Interface substitutions in a minibinder against a K Homology domain-containing protein

The target is a K Homology domain-containing protein from unclassified Candidatus Micrarchaeota.

Target sequence: MELVKIPANRVSSLIGKKGGTKSVLEERLKVKITVSKEGDVEVDGEPLEEFVAKDVVKAVGRGFEPEIALKLVSDRFALKIVNLREFSHSEKEKSRMKGRIIGMDGKAKHIIEQDADCQMAVYGNTVAIIAPLETIEVAVNAVFKIMQGQPHSAVYMYLEKAKKRMKEESLKESLGISL

Starting binder sequence: MLEALRQMLEVIYKHARRSEIDAMIRGLAAMTPEVREEVGHEILIAYKAARIANRKAERLRNGQ

Modelled complex:
């Protein structure tokens, strides 16, 4: 049995209309989910399923729609949660960091999502990232560079370089070239 | 502590057996919530990575 805390105002997203979302999650995750109005969530099942379910519940709690969070059932995808409090305790600075991560009309977020093949949710004091295992560190690094104050152009160059390296490595593997 | 975690992850990568993953997660119960959360997440990621690597190795052996 594992415990997860989510924001109280995210509980309705986890449960869904007439408990429909919770029922789908329980079936897909192979766990029993018990959730309070305050956001205390209990997941009960086999050990590995409980840890996958914790990630899914955390993702919903950090602003992902349940359908997107369910990608974490696949062994191709991982969750990383970046806590803005590790970079600043100032509400003004955290708001500025979130604004830079999203960018004008969502441009920065979209470019990161496209180039690192990920999905991002900005919620409260966190930036949550769902990505394939091979790209998740690239996505996390891009977010860190923005939070450290690097210009967006430098972050986009980093993403392009990382994407080229991954493409070259994939091609070498399909051709049977040993590394 | 960090070195023990790395050695556990190397075992997971090498074998990728579900029963060993379940046993490692059960072994976390005596740890603080913070340590259990971090180590458990790393075990989960390593397990997922091992499954991907195993499927890739199978495709290469089958001539895909």
């Amino acid at each position: 049995m594992e415990l997860v805390k989510i924001p109280a105002n995210r509980v309705s997203s986890l449960i869904g209309k007439k408990g429909g979302t919770k029922s789908v999650l329980e079936e897909r995750l192979k766990v029993k989910i018990t959730v309070s109005k305050e956001g205390d969530v209990e997941v009960d099942g086999e050990p590995l399923e409980e840890f996958v379910a914790k990630d899914v519940v955390k993702a919903v709690g950090r602003g992902f729609e349940p359908e997107i969070a369910l990608k974490l059932v696949s062994d191709r995808f991982a969750l990383k949660i970046v806590n803005l409090r590790e970079f600043s305790h100032s509400e003004k600075e955290k708001s500025r960091m979130k604004g830079r991560i999203i960018g004008m009309d969502g441009k920065a977020k979209h470019i990161i999502e496209q180039d690192a093949d990920c999905q991002m949710a900005v919620y409260g004091n966190t930036v949550a990232i769902i990505a394939p295992l091979e790209t998740i560190e690239v996505a996390v690094n891009a977010v860190f560079k923005i939070m450290q104050g690097q210009p967006h152009s430098a972050v986009y160059m980093y993403l392009e370089k990382a994407k080229k390296r991954m493409k070259e490595e994939s091609l070498k593997e399909s051709l049977g070239i040993s590394l | 502590m960090l070195e023990a975690l790395r050695q556990m992850l190397e075992v997971i990568y090498k074998h990728a057996r579900r029963s060993e993953i379940d046993a490692m997660i059960r072994g976390l119960a005596a740890m603080t919530p913070e340590v259990r959360e971090e180590v458990g997440h790393e075990i989960l990621i390593a397990y997922k990575a091992a499954r991907i690597a195993n499927r890739k190795a199978e495709r290469l052996r089958n001539g895909q």

All structures and outcomes here are computed predictions, not laboratory measurements.

Trial 1 applies p.Asp22Leu/p.Arg55Tyr/p.Lys56Arg to the binder and scores below the starting design, which remains the running best. Leu22 still rests on target Pro47 but cannot repeat the aspartate's hydrogen bond to the backbone of target Leu48. Tyr55 gives up the salt bridge to target Asp75, while Arg56 pairs with target Glu134 instead of Glu173. The lost polar contacts may explain the decline, but no substitution is isolated.

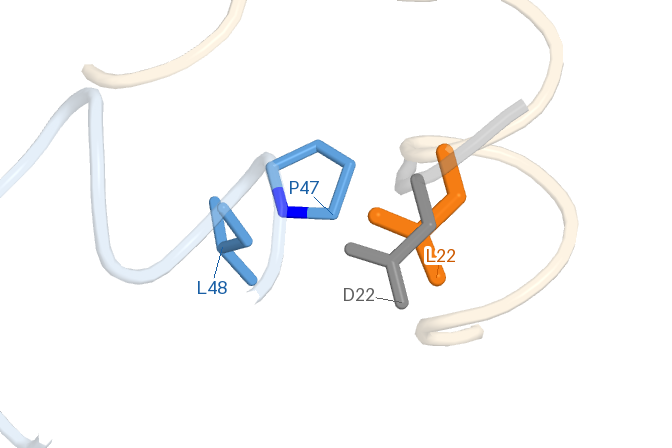
The p.Asp22Leu site with target Pro47 and Leu48, showing the old side chain in gray, the new one in orange and target residues in blue. Dashes in these pictures mark polar contacts in a single prediction; only those that persist from model to model count as bonds in the text.

In trial 2, p.Arg26Leu/p.Arg36Ala comes out behind in the prediction. Leu26 keeps contact with target Pro47 but loses the salt bridge to target Glu46, and Ala36 loses the one to target Glu2. Charge pairing with these glutamates plausibly helps hold this pose.

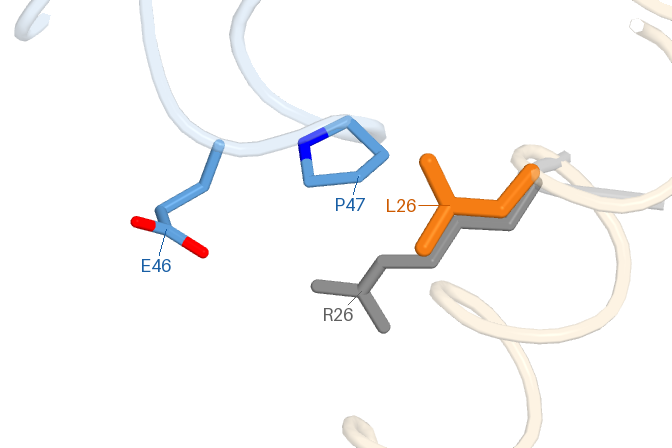
The p.Arg26Leu site with target Glu46 and Pro47.

Trial 3, p.Leu28Arg/p.Ala49Pro, is predicted to be severely damaging. The original residues only graze target Phe51 and Leu133, respectively, and the variant cannot be placed reliably. Proline may disrupt the binder's third helix, and arginine may be poorly suited beside the nonpolar Phe51.

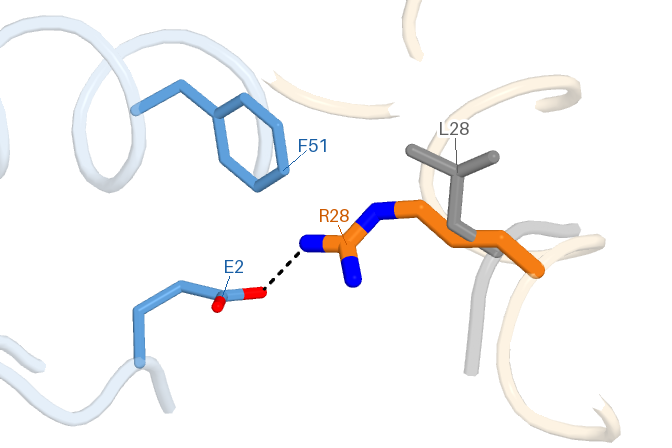
The p.Leu28Arg site with target Glu2 and Phe51.

With p.Ile25Lys/p.Lys56Thr, trial 4 scores far below the running best. Binder Ile25 lies against target Pro47, Leu48 and Phe51, and binder Lys56 pairs with target Glu173. The variant has no dependable pose, but putting a charge on that hydrophobic patch is a likely cost, perhaps compounded by removal of the salt bridge.

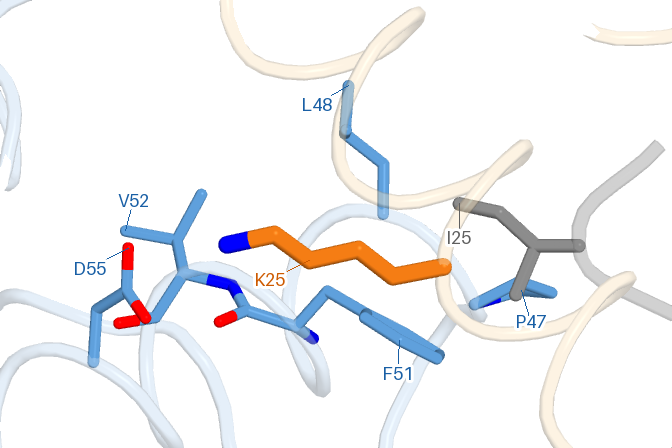
The p.Ile25Lys variant laid onto the earlier pose, with target Pro47, Leu48, Phe51, Val52 and Asp55.

Trial 5 combines p.Gly40Pro/p.Leu44Ile/p.Arg51Glu and comes out far behind, with its placement unresolved. In the running best, Gly40 lies near target Phe51, Leu44 meets target Val52, and Arg51 forms a salt bridge with target Asp75. Proline could distort the helix, the beta-branched isoleucine could fit less well, and glutamate could repel Asp75.

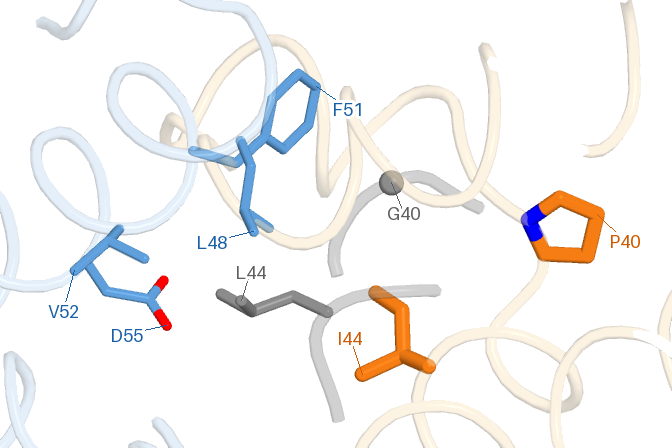
The p.Leu44Ile and p.Gly40Pro sites laid onto the earlier pose, with target Leu48, Phe51, Val52 and Asp55.

In trial 6, p.Arg18Ser/p.Ile25Pro/p.Lys48Glu is predicted to be strongly damaging and yields no trustworthy complex. Binder Arg18 normally contacts target Leu48 and Glu49, while binder Lys48 hydrogen-bonds to the backbone of target Leu72, Ser74 and Phe77. Glutamate cannot donate such bonds to backbone carbonyls, although the shortened residue 18 and a proline in the second helix may also contribute.

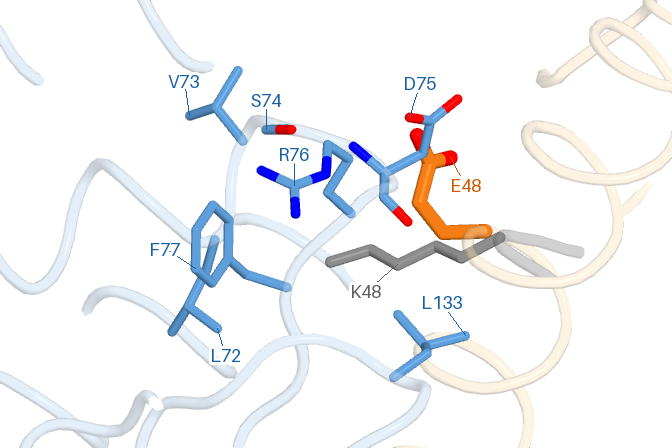
The p.Lys48Glu variant laid onto the earlier pose, with target Leu72 through Phe77 and Leu133.

Trial 7, p.Ala49Val/p.Arg55Gly, is predicted to be tolerated, finishing about level with the running best, and is not carried forward. Residue 49 remains in marginal contact with target Leu133. Gly55 loses the salt bridge to target Asp75, while binder Ile52 gains contact with target Asp75 and Arg76. That bridge therefore appears dispensable, or compensated by the new packing.

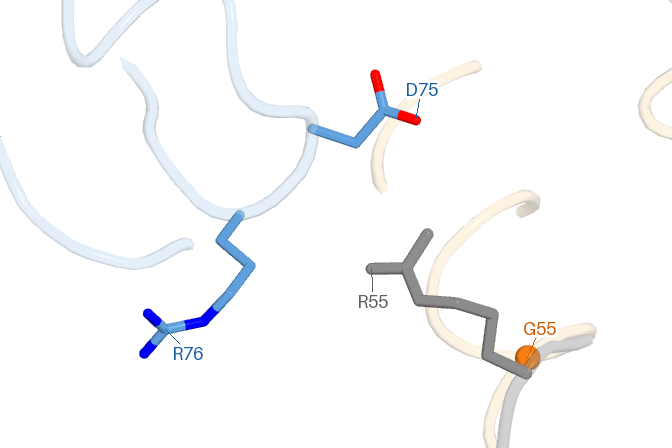
The p.Arg55Gly site with target Asp75 and Arg76.

Trial 8 introduces p.Lys48Leu/p.Arg51Met/p.Leu60Val and scores far below the running best, without a reliable pose. Nonpolar side chains can supply neither the backbone hydrogen bonds of binder Lys48 nor the pairing of binder Arg51 with target Asp75. Binder Leu60 has no consistent target contact, so the other substitutions are the likelier causes.

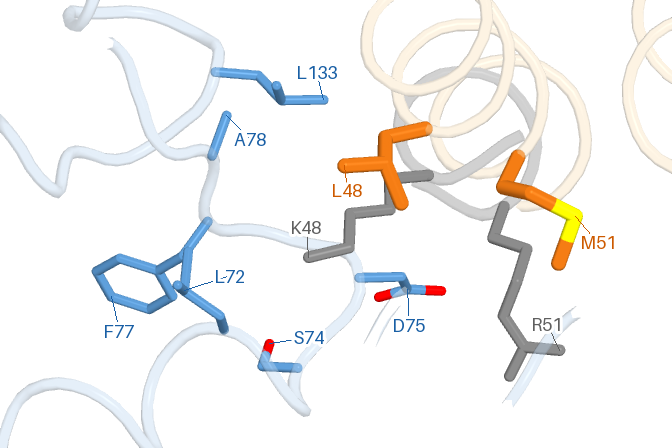
The p.Lys48Leu and p.Arg51Met sites with target Leu72, Ser74, Asp75, Phe77, Ala78 and Leu133.

In trial 9, p.Ile25Met/p.Glu37Tyr comes out ahead in the prediction and becomes the running best. Met25 retains target Pro47 and Phe51 but loses Leu48. Tyr37 lies against target Lys58, replacing salt bridges to Lys54 and Lys58, and binder Ile52 gains contact with target Asp75. Methionine preserves the hydrophobic character of its site, but the contacts do not clearly explain the gain.

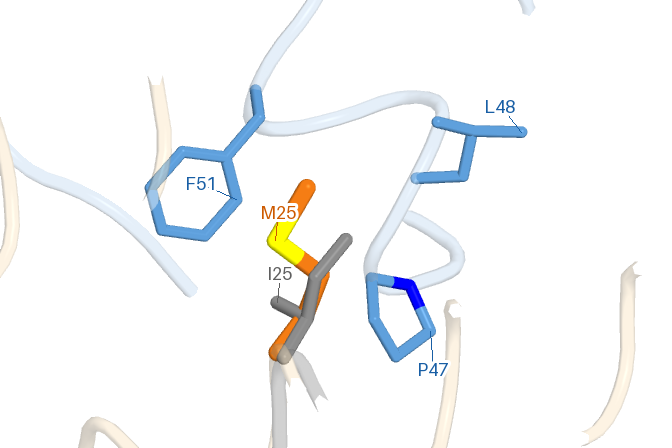
The p.Ile25Met site with target Pro47, Leu48 and Phe51.

Trial 10, p.Met25Leu/p.Tyr37Glu/p.Glu58Arg, scores above that design and replaces it. Leu25 reaches target Leu48 as well as Pro47 and Phe51, and the restored Glu37 again pairs with target Lys54 and Lys58. Binder Arg58 makes no lasting contact with the target. Fuller hydrophobic coverage together with recovered charge pairing is a reasonable explanation, though the contributions are not separated. The running best now differs from the start by p.Ile25Leu/p.Glu58Arg.

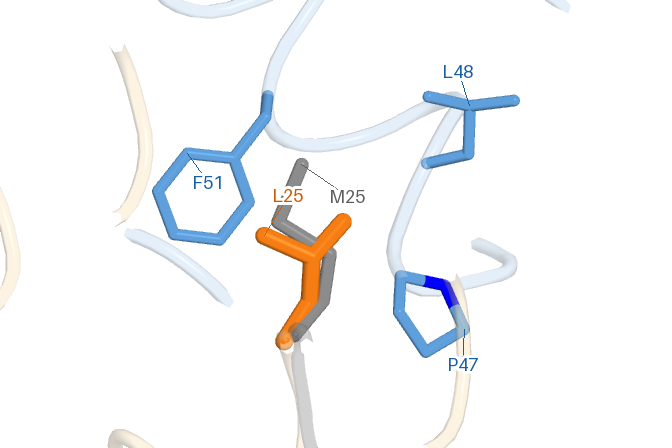
The p.Met25Leu site with target Pro47, Leu48 and Phe51.

With p.Leu25Met/p.Lys48Leu, trial 11 comes out far behind, and the binder's position is uncertain. Methionine at position 25 is accommodated in trial 9, so suspicion falls mainly on losing binder Lys48. Leucine offers bulk but no amino group for the backbone of target Leu72, Ser74 and Phe77.

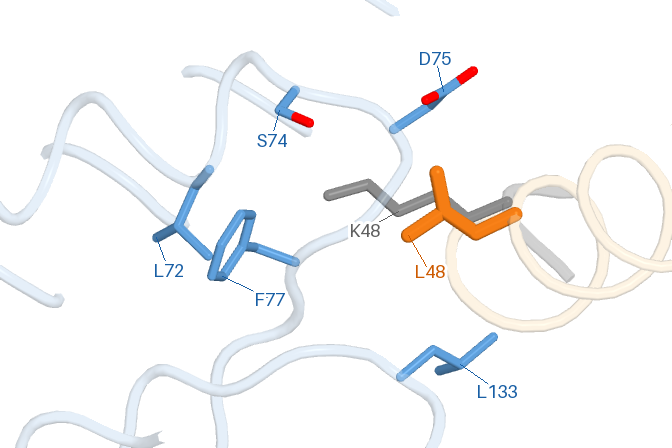
The p.Lys48Leu site with target Leu72, Ser74, Asp75, Phe77 and Leu133.

Trial 12, p.Arg18Tyr/p.Glu37Ser, is predicted to be damaging. Tyr18 keeps contact with target Leu48 but exchanges the salt bridge to target Glu49 for a hydrogen bond. Ser37 hydrogen-bonds to target Lys54 and no longer engages Lys58. Binder Asp22 and His41 also lose their hydrogen bonds to the target backbone. Neutral polar groups seem to be incomplete replacements for charge pairs at one or both sites.

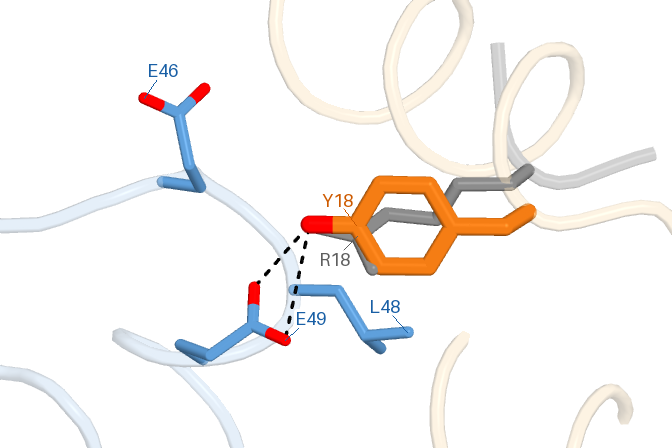
The p.Arg18Tyr site with target Glu46, Leu48 and Glu49.

In trial 13, p.Ile21Ser/p.Ile45Glu scores far below the running best. Ser21 contacts target Leu48, which the isoleucine only brushes, and Glu45 trades packing against target Ala78 for a salt bridge to target Lys80. These contacts alone do not account for so large a drop. Replacing isoleucines with polar residues may weaken hydrophobic packing at the interface or within the binder.

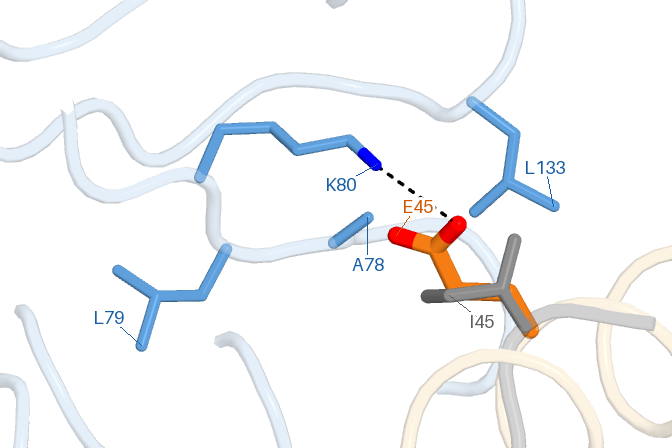
The p.Ile45Glu site with target Ala78, Leu79, Lys80 and Leu133.

Trial 14, p.Met24Ile/p.Val35Asp, is predicted to be advantageous, and both substitutions are carried forward. Neither position has a stable target contact before or after, yet the pose shifts. Binder Met1 gains a backbone hydrogen bond to target Glu2 and lies against target Phe51, while binder Glu3 meets target Pro47. Binder Arg18 leaves target Leu48 and Glu49, and binder Asp22 is no longer near the like-charged target Glu46. The effect is presumably indirect, perhaps through altered packing of the binder's helices.

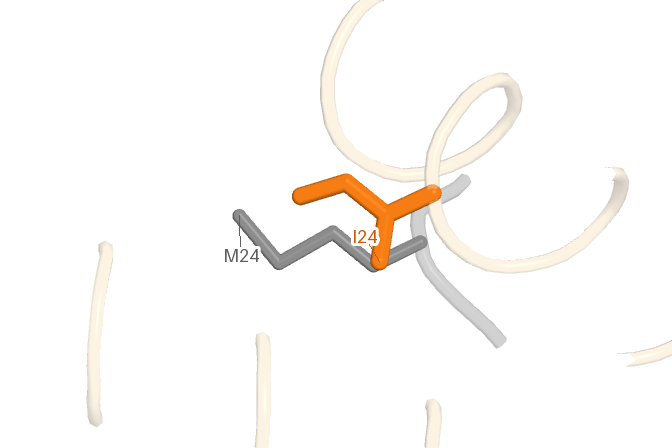
The p.Met24Ile site with the old binder laid onto the new pose and no target residue close enough to draw.

Trial 15 introduces p.Glu37Pro/p.Ala49Gly and comes out far behind in the prediction. Pro37 loses the salt bridges to target Lys54 and Lys58, while Gly49 stays at the edge of target Leu133. The pose shifts again, dropping the contacts of binder Met1 and Glu3 and restoring those of binder Arg18. Proline and glycine both tend to destabilize helices, which may add to the cost of the lost charge pairing.

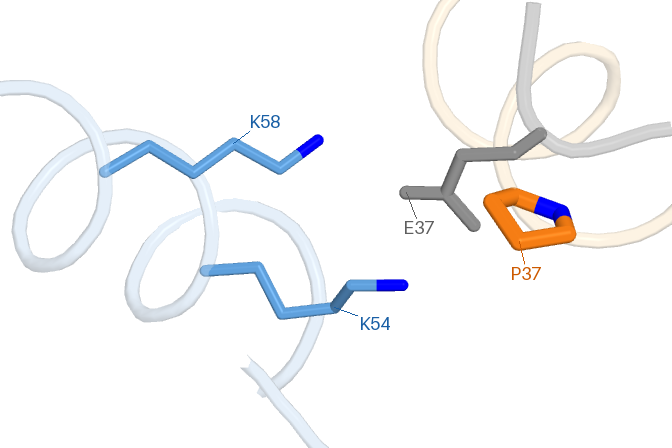
The p.Glu37Pro site with target Lys54 and Lys58.

In trial 16, p.Gln7Phe/p.Ile45Phe/p.Lys48Tyr is predicted to be severely damaging, and no credible pose emerges. In the running best, Gln7 contacts target Leu48, Ile45 contacts target Ala78, and Lys48 retains its bonds to the target backbone. Aromatic rings may crowd these sites, and tyrosine is unlikely to reproduce the lysine's hydrogen-bond network.

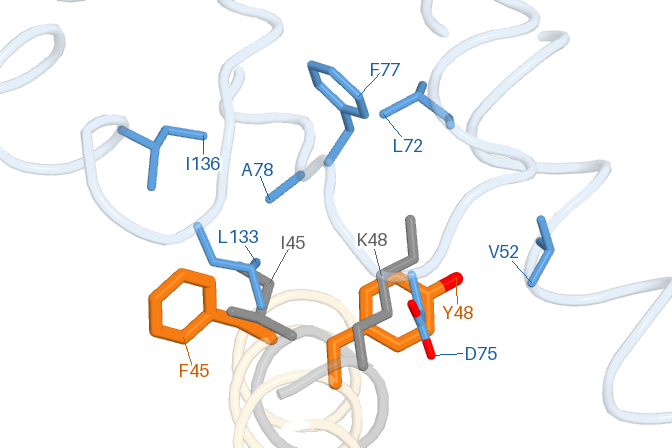
The p.Lys48Tyr and p.Ile45Phe sites with target Val52, Leu72, Asp75, Phe77, Ala78, Leu133 and Ile136.

The overall best is the design from trial 14, which carries p.Met24Ile/p.Ile25Leu/p.Val35Asp/p.Glu58Arg. It scores far above the starting design, and its interface is predicted with confidence.

Final binder sequence: MLEALRQMLEVIYKHARRSEIDAILRGLAAMTPEDREEVGHEILIAYKAARIANRKARRLRNGQ

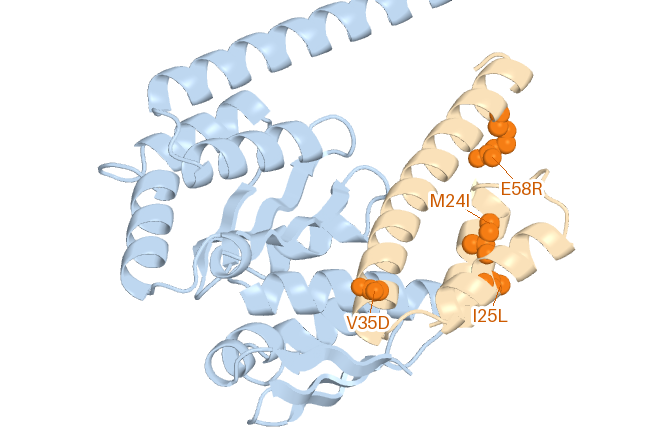
The whole final complex, with the target in pale blue, the binder in pale orange and side chains that differ from the start as orange spheres.

The predictions favor a binder whose third helix matches the target's polar groups. Binder Lys48 has the strongest support: it donates hydrogen bonds to the backbone of target Leu72, Ser74 and Phe77, and every variant replacing it falls far behind, although always with other substitutions present. The best design also pairs Arg51 with target Asp75, Glu42 with target Lys80, and Glu37 with target Lys54 and Lys58, though tyrosine at position 37 appears in one improved variant. Binder His41 hydrogen-bonds to target Asp55 and the backbone of Leu79. Binder Arg55 appears optional.

The target's Pro47, Leu48 and Phe51 patch is predicted to prefer mostly nonpolar cover. Binder position 25 supplies it in the earlier pose, whereas Met1, Ala4, Leu5, Met8, Leu44 and Tyr47 do so in the final one, with Ile45 resting on target Ala78. Positions away from the interface also deserve attention, since they can alter the modelled pose. The predictions disfavor variants that put proline within the helices, place charges at hydrophobic positions 25 or 45, or remove the lysine at binder position 48.